Nanobody substitutions against a Bacillota GRAM domain-containing protein

A phenylalanine in a loop, directly after a tryptophan and two valines, is the most distinctive residue of this site on a GRAM domain-containing protein from Bacillota. The binder is a 121-residue nanobody, numbered sequentially along its chain, as is the target. All structures and binding changes here come from computational prediction, and none is measured.

Target sequence: MKSFVCSLCHNGILGGGLYLDSQSLTYKANKLTVDKKYRNLVLPMQEIKEISWKWVVFPIATVNMKNGELYKFVIFNKSRFAKWFQEYSR

Starting nanobody: QVQLVESGGGLVQAGGSLRLSCAASGFTISNKIMAWYRQAPGKEREWVAAITADGGITRYADSVKGRFTISRDNAKNTVYLQMNSLKPEDTAVYYCNVYDFDSYADLITYWGQGTQVTVSA

Predicted complex (target, then binder):
Amino acid sequence: MKSFVCSLCHNGILGGGLYLDSQSLTYKANKLTVDKKYRNLVLPMQEIKEISWKWVVFPIATVNMKNGELYKFVIFNKSRFAKWFQEYSR
Amino acid sequence: QVQLVESGGGLVQAGGSLRLSCAASGFTISNKIMAWYRQAPGKEREWVAAITADGGITRYADSVKGRFTISRDNAKNTVYLQMNSLKPEDTAVYYCNVYDFDSYADLITYWGQGTQVTVSA
Repeated sequence: MKSFVCSLCHNGILGGGLYLDSQSLTYKANKLTVDKKYRNLVLPMQEIKEISWKWVVFPIATVNMKNGELYKFVIFNKSRFAKWFQEYSR
Repeated sequence: QVQLVESGGGLVQAGGSLRLSCAASGFTISNKIMAWYRQAPGKEREWVAAITADGGITRYADSVKGRFTISRDNAKNTVYLQMNSLKPEDTAVYYCNVYDFDSYADLITYWGQGTQVTVSA
């Protein structure tokens, strides 16, 4: 399992952690004041269609799910995340 | 009504310091990314610095690293740019900028009106 500092882009920019292994990409919010649905967001690797990137003032990852859902994250170490995401998505 | 108001600009000698403030009203900055941009006469607007919602992670343009510090005071709903060791090439209008996202994760951004900084040789 690999961990990354991140923020979820949803009704604000919500600081947390991303945890990546062969089974899932999991976001955990730093604060309990985050809406319950988004405090522990589990995205199964098999349901992720693709991840695309955009530079604003920080790297923004868009996780596009096979069912059409989108989740956006600020991921501060894009290179390391992209490396391990490719590794675990084989 | 959403508003960003920059202040603290002025005339300063090379080597001097200024502290810019950006006061937000109509929204709270605590869960937003805040940034400073600047535009010199005849040049494109350029990014200067950014700070995360928590104030934990900052980024700077190479031209200002080690001289400028971005900070935030969420209790005062205000972002600061401490500018030290000022040079004539820092002369510009400085703009505060906010980045946010709605419930569909669509980008929302706001700009201030700017404050003039003039650095004399």

In the starting model, the nanobody's CDR2 loop lies against that phenylalanine, target Phe58, while CDR1 and CDR3 meet the target stretch from Cys9 to Ile13. Each variant is compared with the baseline, the best design up to that point.

Variant 1. Isoleucine 33 to phenylalanine, in CDR1, is worth a look because it leaves predicted binding about where it was. Ile33 rests against target Ile13 and Phe58; the ring keeps both and also reaches Val74 and Phe76. This hydrophobic patch appears to have room for more bulk here without rewarding it. Ile33 stays.

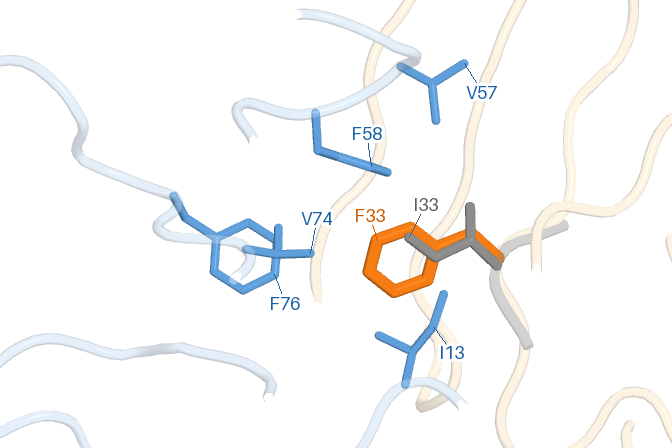
Isoleucine 33 to phenylalanine near target Ile13, Phe58, Val74 and Phe76, with the old side chain gray, the new one orange and target residues blue. The close-ups each come from a single predicted structure, whose polar contacts are dashed; some don't hold up in repeat predictions, and the text doesn't count them.

Variant 2. Following arginine 59 to aspartate, in CDR2, the complex is predicted to be less stable. Arg59 lies along target Trp55 and Phe58. With aspartate the nanobody sits differently, and the residue instead hydrogen-bonds to target Asn77 and forms a salt bridge with Arg80. Those polar contacts apparently do not make up for losing a long side chain against two aromatic rings. Arg59 stays.

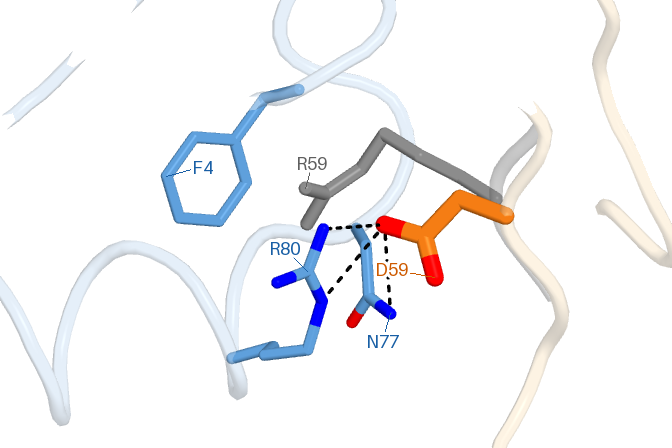
Arginine 59 to aspartate near target Asn77 and Arg80, with the old binder laid onto the new pose.

Variant 3. Benchmarked against the baseline, the CDR3 variant phenylalanine 101 to glycine ranks far lower for predicted binding. Phe101 presses on target Cys9 and Ile13 while its backbone hydrogen-bonds to those of Asn11 and Gly12. With glycine, the model cannot place the nanobody reliably. Removing the ring probably costs both hydrophobic packing and the restraint that aligns the backbone. The substitution is dropped.

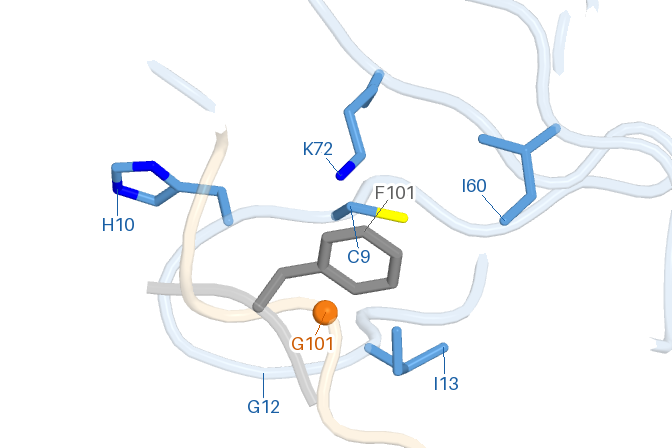
Phenylalanine 101 to glycine near target Cys9, Gly12 and Ile13.

Variant 4. Aspartate 102 to isoleucine, in CDR3, deserves attention because it sharply impairs predicted binding. Asp102 makes a backbone-to-backbone hydrogen bond with target Asn11, and the variant has no dependable pose. Isoleucine could in principle make the same bond, so the contacts do not explain the loss; aspartate may help shape the loop. Asp102 stays.

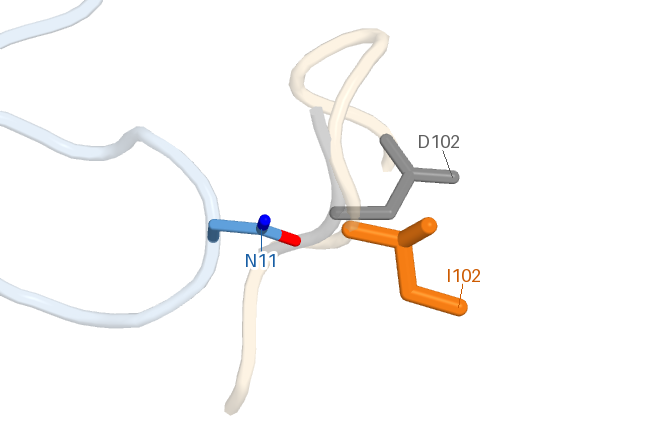
Aspartate 102 to isoleucine beside target Asn11.

Variant 5. Following aspartate 102 to tyrosine, the modelled complex is far less stable. The original backbone pairing with target Asn11 again gives way to an uncertain placement. An aromatic ring fares as poorly as a branched side chain, suggesting that this position needs something small or polar. The baseline stands.

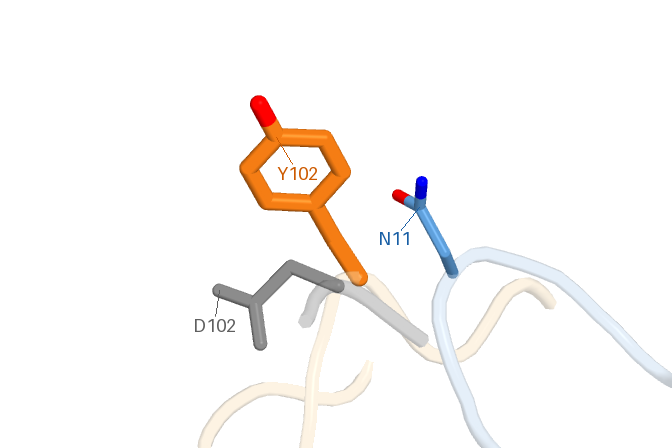
Aspartate 102 to tyrosine beside target Asn11.

Variant 6. Set against the baseline, alanine 105 to glycine, in CDR3, ranks about equally for predicted binding. Ala105 touches target Lys72 and hydrogen-bonds to it through its own backbone. Glycine loses the packing but keeps the bond, so the methyl group seems to contribute little. Ala105 is retained.

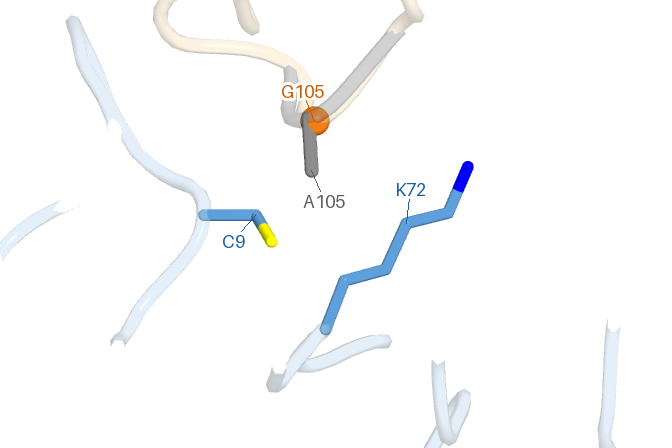
Alanine 105 to glycine near target Cys9 and Lys72.

Variant 7. Arginine 59 to tyrosine is worth a look because it greatly weakens predicted binding. Tyrosine still meets target Phe58 but loses Trp55. Both replacements at this CDR2 position give up the tryptophan, which suggests that arginine's reach, and perhaps the attraction between its positive charge and aromatic rings, suits this spot. Arg59 stays.

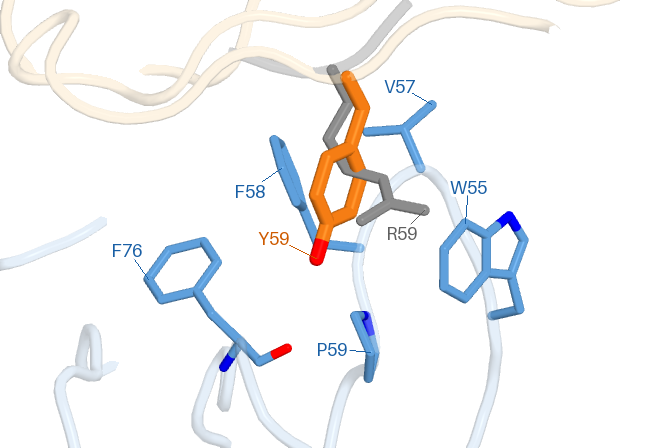
Arginine 59 to tyrosine near target Trp55, Phe58 and Phe76.

Variant 8. Following tyrosine 99 to proline, in CDR3, the predicted complex is much less stable. Tyr99 covers target Val56 and Val57, whereas the proline variant yields no trustworthy pose. Proline removes a broad ring, constrains the backbone and lacks an amide hydrogen, and any of these could be responsible. It is not kept.

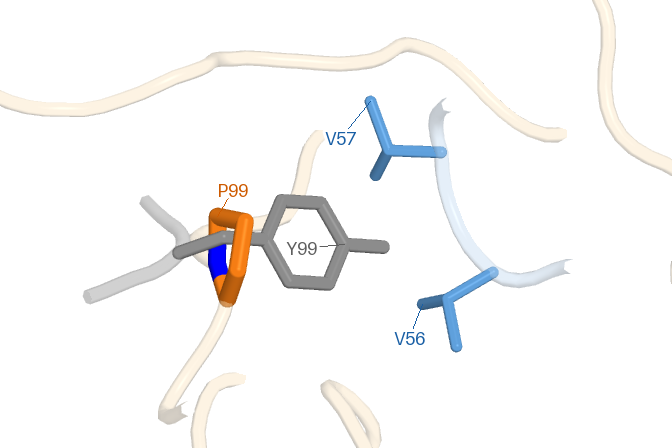
Tyrosine 99 to proline near target Val56 and Val57.

Variant 9. Benchmarked against the baseline, alanine 105 to glutamate ranks far lower for predicted binding. A salt bridge with target Lys72 might seem available where alanine touches it, but the model finds no convincing arrangement of the complex. Since glycine is tolerated, the likely problem is added bulk or charge close to the backbone hydrogen bond. Ala105 stays.

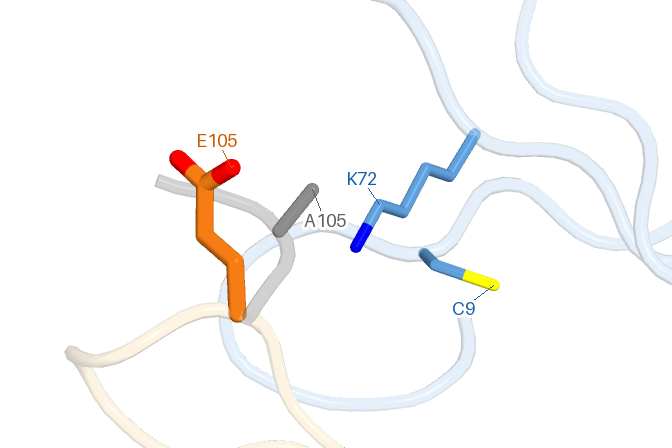
Alanine 105 to glutamate near target Cys9 and Lys72.

Variant 10. Threonine 52 to isoleucine, in CDR2, deserves attention because it improves predicted binding. Thr52 contacts target Phe58 and Phe76; isoleucine keeps both and adds Ile13. Exchanging a hydroxyl for a longer hydrocarbon branch plausibly fills this nonpolar patch better and avoids burying a polar group. This variant becomes the baseline.

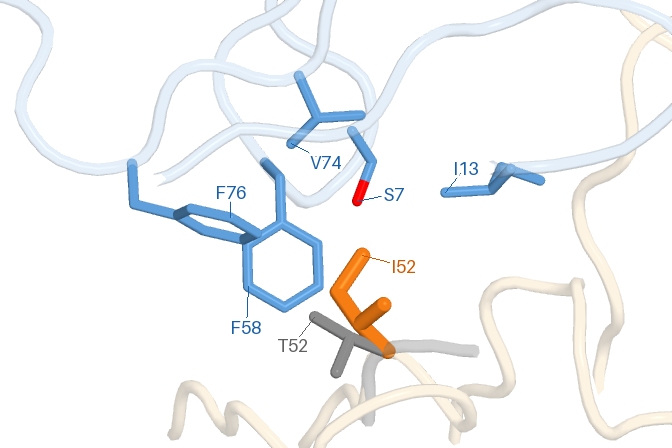
Threonine 52 to isoleucine near target Ile13, Phe58, Val74 and Phe76.

Variant 11. Following isoleucine 51 to methionine, also in CDR2, the modelled complex is more stable. Either residue only grazes target Phe58, but neighboring binder Ile52 now reaches target Val74. The benefit is probably indirect, with methionine adjusting how the loop presents its neighbor. Met51 joins Ile52 in the baseline.

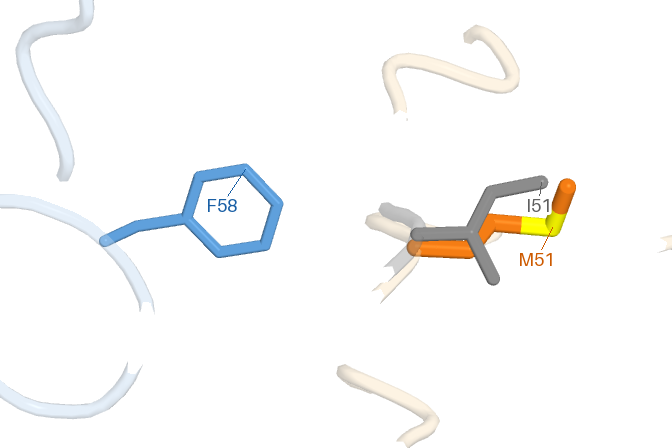
Isoleucine 51 to methionine near target Phe58.

Variant 12. Compared with the baseline, phenylalanine 101 to tyrosine ranks about equally for predicted binding. The ring still meets target Cys9 and Ile13, and the backbone bonds to Asn11 and Gly12 persist. A contact with Ile60, present in this baseline, is traded for one with Lys72. Alongside the glycine result, this suggests that the ring matters and a hydroxyl is optional. Phe101 stays.

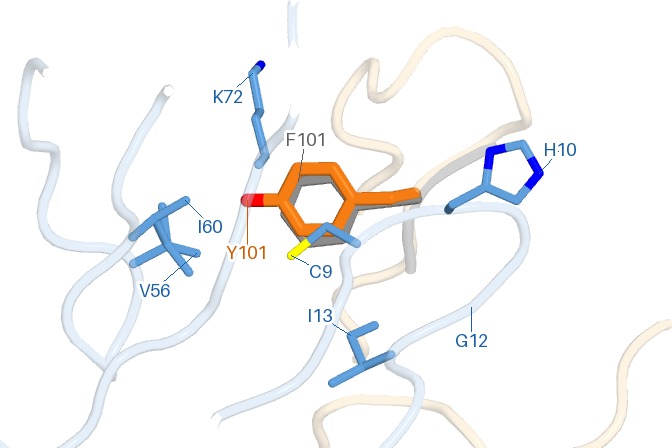
Phenylalanine 101 to tyrosine near target Cys9, Ile13, Ile60 and Lys72.

Variant 13. Isoleucine 33 to valine is worth a look because it impairs predicted binding. Valine still touches target Ile13 and Phe58, but binder Asp100 loses a hydrogen bond to the backbone of target Gly12. With phenylalanine tolerated and valine penalized, the position seems to need at least isoleucine's bulk to seat the surrounding loops. Ile33 stays.

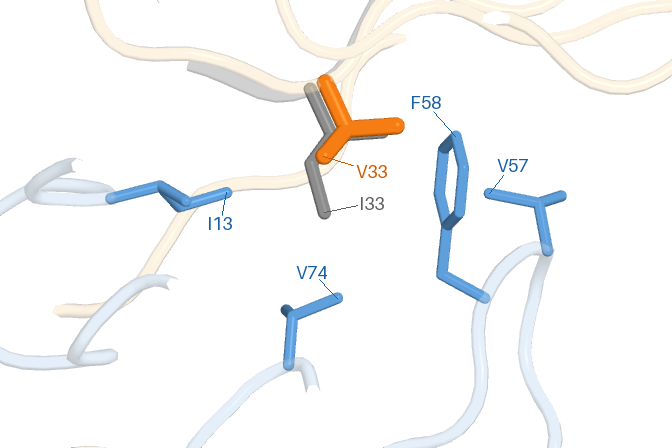
Isoleucine 33 to valine near target Ile13 and Phe58.

Variant 14. Following asparagine 31 to valine, in CDR1, the predicted complex is less stable. The backbone pairing with target Ile13 survives, and valine adds packing against Leu14. The contacts therefore do not account for the decline; asparagine may simply suit the loop's shape or exposure to water better. Asn31 is retained.

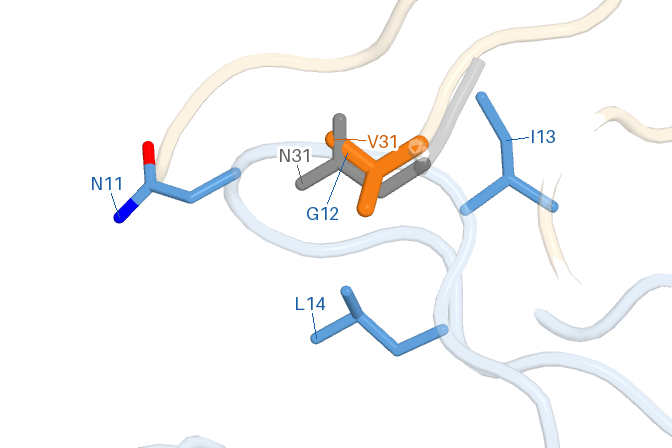
Asparagine 31 to valine near target Ile13 and Leu14.

Variant 15. Benchmarked against the baseline, methionine 34 to leucine, in CDR1, ranks higher for predicted binding. Neither residue is in consistent contact with the target, yet binder framework residue Tyr37 now meets target Val57. Position 34 usually points into a nanobody's core, so a small internal repacking is a plausible cause. Leu34 is carried forward with Met51 and Ile52.

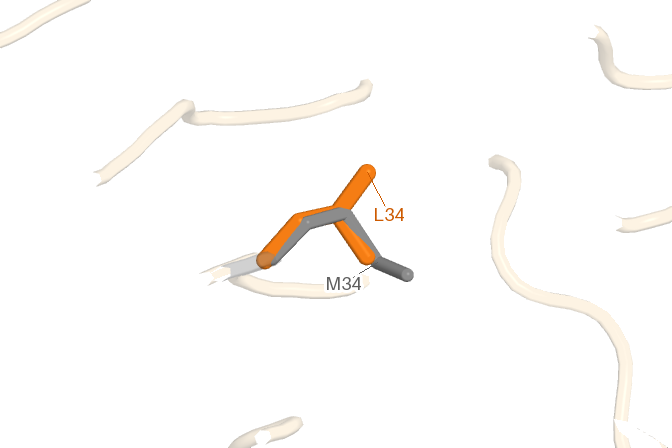
Methionine 34 to leucine, with no target residue close enough to be drawn.

Variant 16. Methionine 51 to isoleucine, which restores the starting residue, deserves attention because it weakens predicted binding. Contact with target Phe58 remains marginal, while binder Ile52 loses target Val74. This mirrors variant 11 and supports the inference that Met51 acts through its neighbor, even with Leu34 present. Met51 stays.

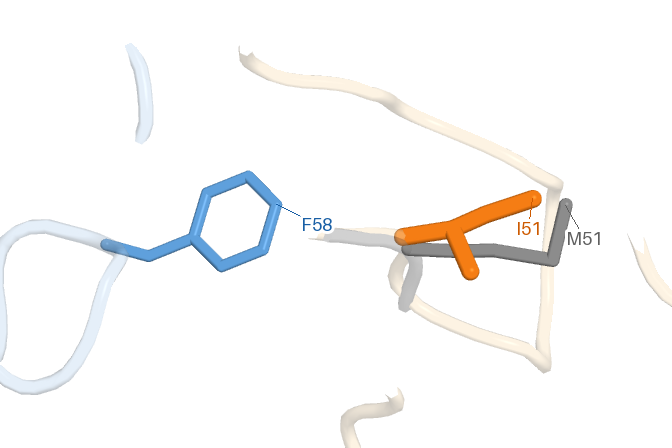
Methionine 51 to isoleucine near target Phe58.

Variant 17. Following aspartate 102 to tyrosine, now on the updated baseline, the modelled complex is far less stable. Tyrosine only brushes target Asn11, without the backbone bond, and binder Ser103 loses its backbone bond to target His10. Binder Phe101 picks up target Lys72. The pattern suggests that CDR3 shifts out of alignment with the target loop. Asp102 stays.

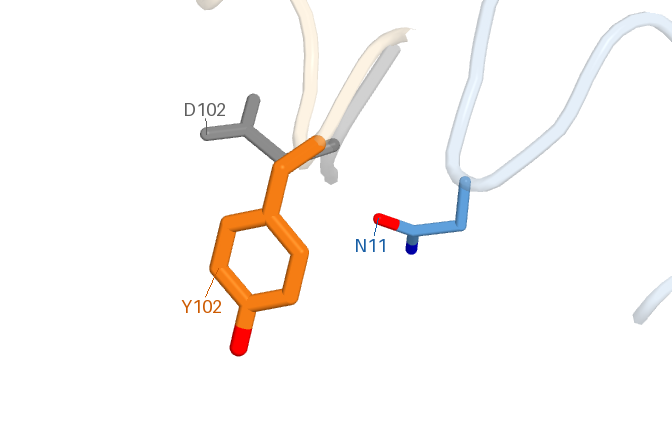
Aspartate 102 to tyrosine beside target Asn11.

Variant 18. Set against the baseline, aspartate 102 to phenylalanine ranks far lower for predicted binding. As with tyrosine, the bonds to target Asn11 and His10 disappear and binder Phe101 gains target Lys72. Binder Ala105 also loses its backbone bond to that lysine. Every replacement tried here is larger, more hydrophobic and uncharged, so the effects of size and charge cannot be separated. The baseline stands.

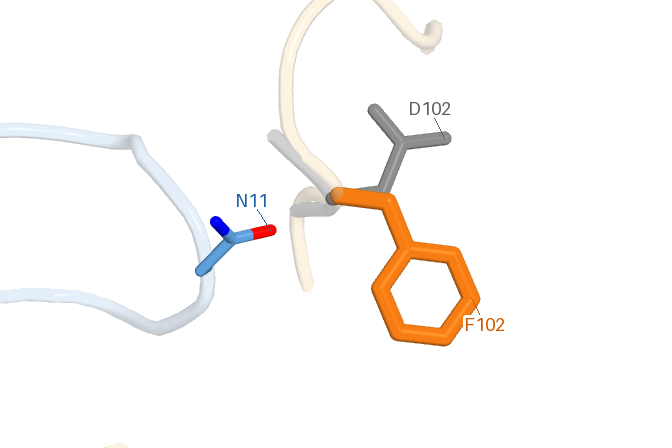
Aspartate 102 to phenylalanine beside target Asn11.

Variant 19. Tyrosine 99 to proline, repeated on the current baseline, is worth a look because it severely impairs predicted binding. Proline keeps target Val56 but loses Val57. Elsewhere, binder Ile52 loses target Val74, Asp100 loses its bond to target Gly12, and Phe101 gains target Lys72. Changes reaching into CDR2 suggest that the whole interface is disturbed. Tyr99 stays.

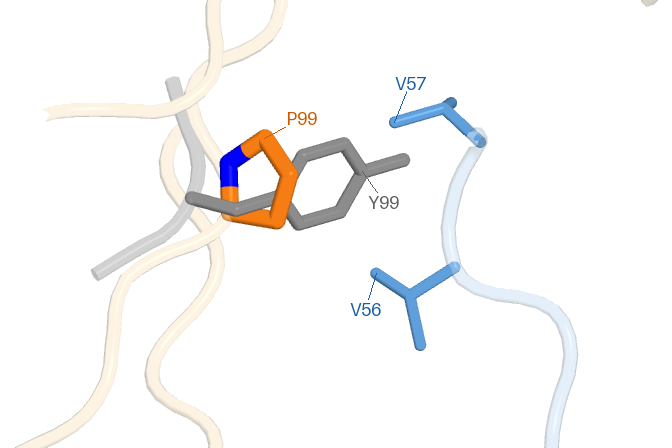
Tyrosine 99 to proline near target Val56 and Val57.

The best design carries three substitutions: threonine 52 to isoleucine, isoleucine 51 to methionine and methionine 34 to leucine. It ranks far above the starting nanobody for predicted binding, and its interface is modelled with confidence.

Final nanobody: QVQLVESGGGLVQAGGSLRLSCAASGFTISNKILAWYRQAPGKEREWVAAMIADGGITRYADSVKGRFTISRDNAKNTVYLQMNSLKPEDTAVYYCNVYDFDSYADLITYWGQGTQVTVSA

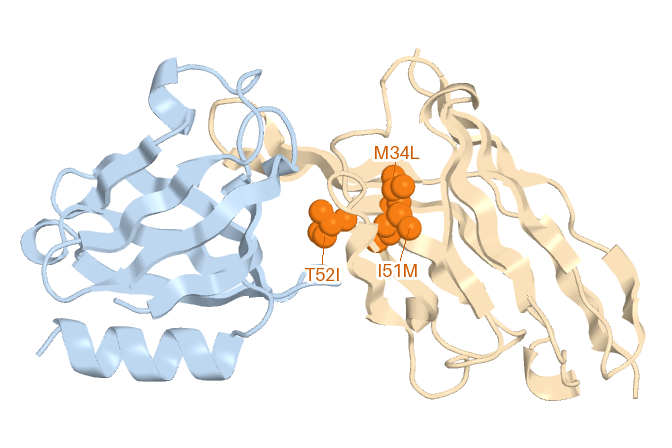
The whole final complex, with the target pale blue, the binder pale orange and the side chains that differ from the start as orange spheres.

The predictions favor a binder that covers the target's hydrophobic surface while pairing with its backbone. Around target Ile13, Phe58, Val74 and Phe76, they favor isoleucine at binder position 52 and at least that much bulk at 33. Binder Arg59 spans target Trp55 and Phe58, and Tyr99 covers Val56 and Val57. Met51 and Leu34 appear to help from behind the contact surface. In the final model, binder Tyr37, Trp47 and Ala50 also meet target Val57, and Asp54 forms a salt bridge with target Lys31, though none of these four is varied.

Along target His10 to Ile13, the predictions favor preserving the backbone hydrogen bonds from binder positions 31 and 101 to 103. That means asparagine at 31, phenylalanine or tyrosine at 101 and aspartate at 102, with alanine or glycine at 105 beside target Lys72. They disfavor valine at 31 or 33, aspartate or tyrosine at 59, proline at 99, glycine at 101, bulky hydrophobic residues at 102 and glutamate at 105. An extra contact alone is a poor guide to predicted binding, so each substitution is best judged by what happens across the whole interface.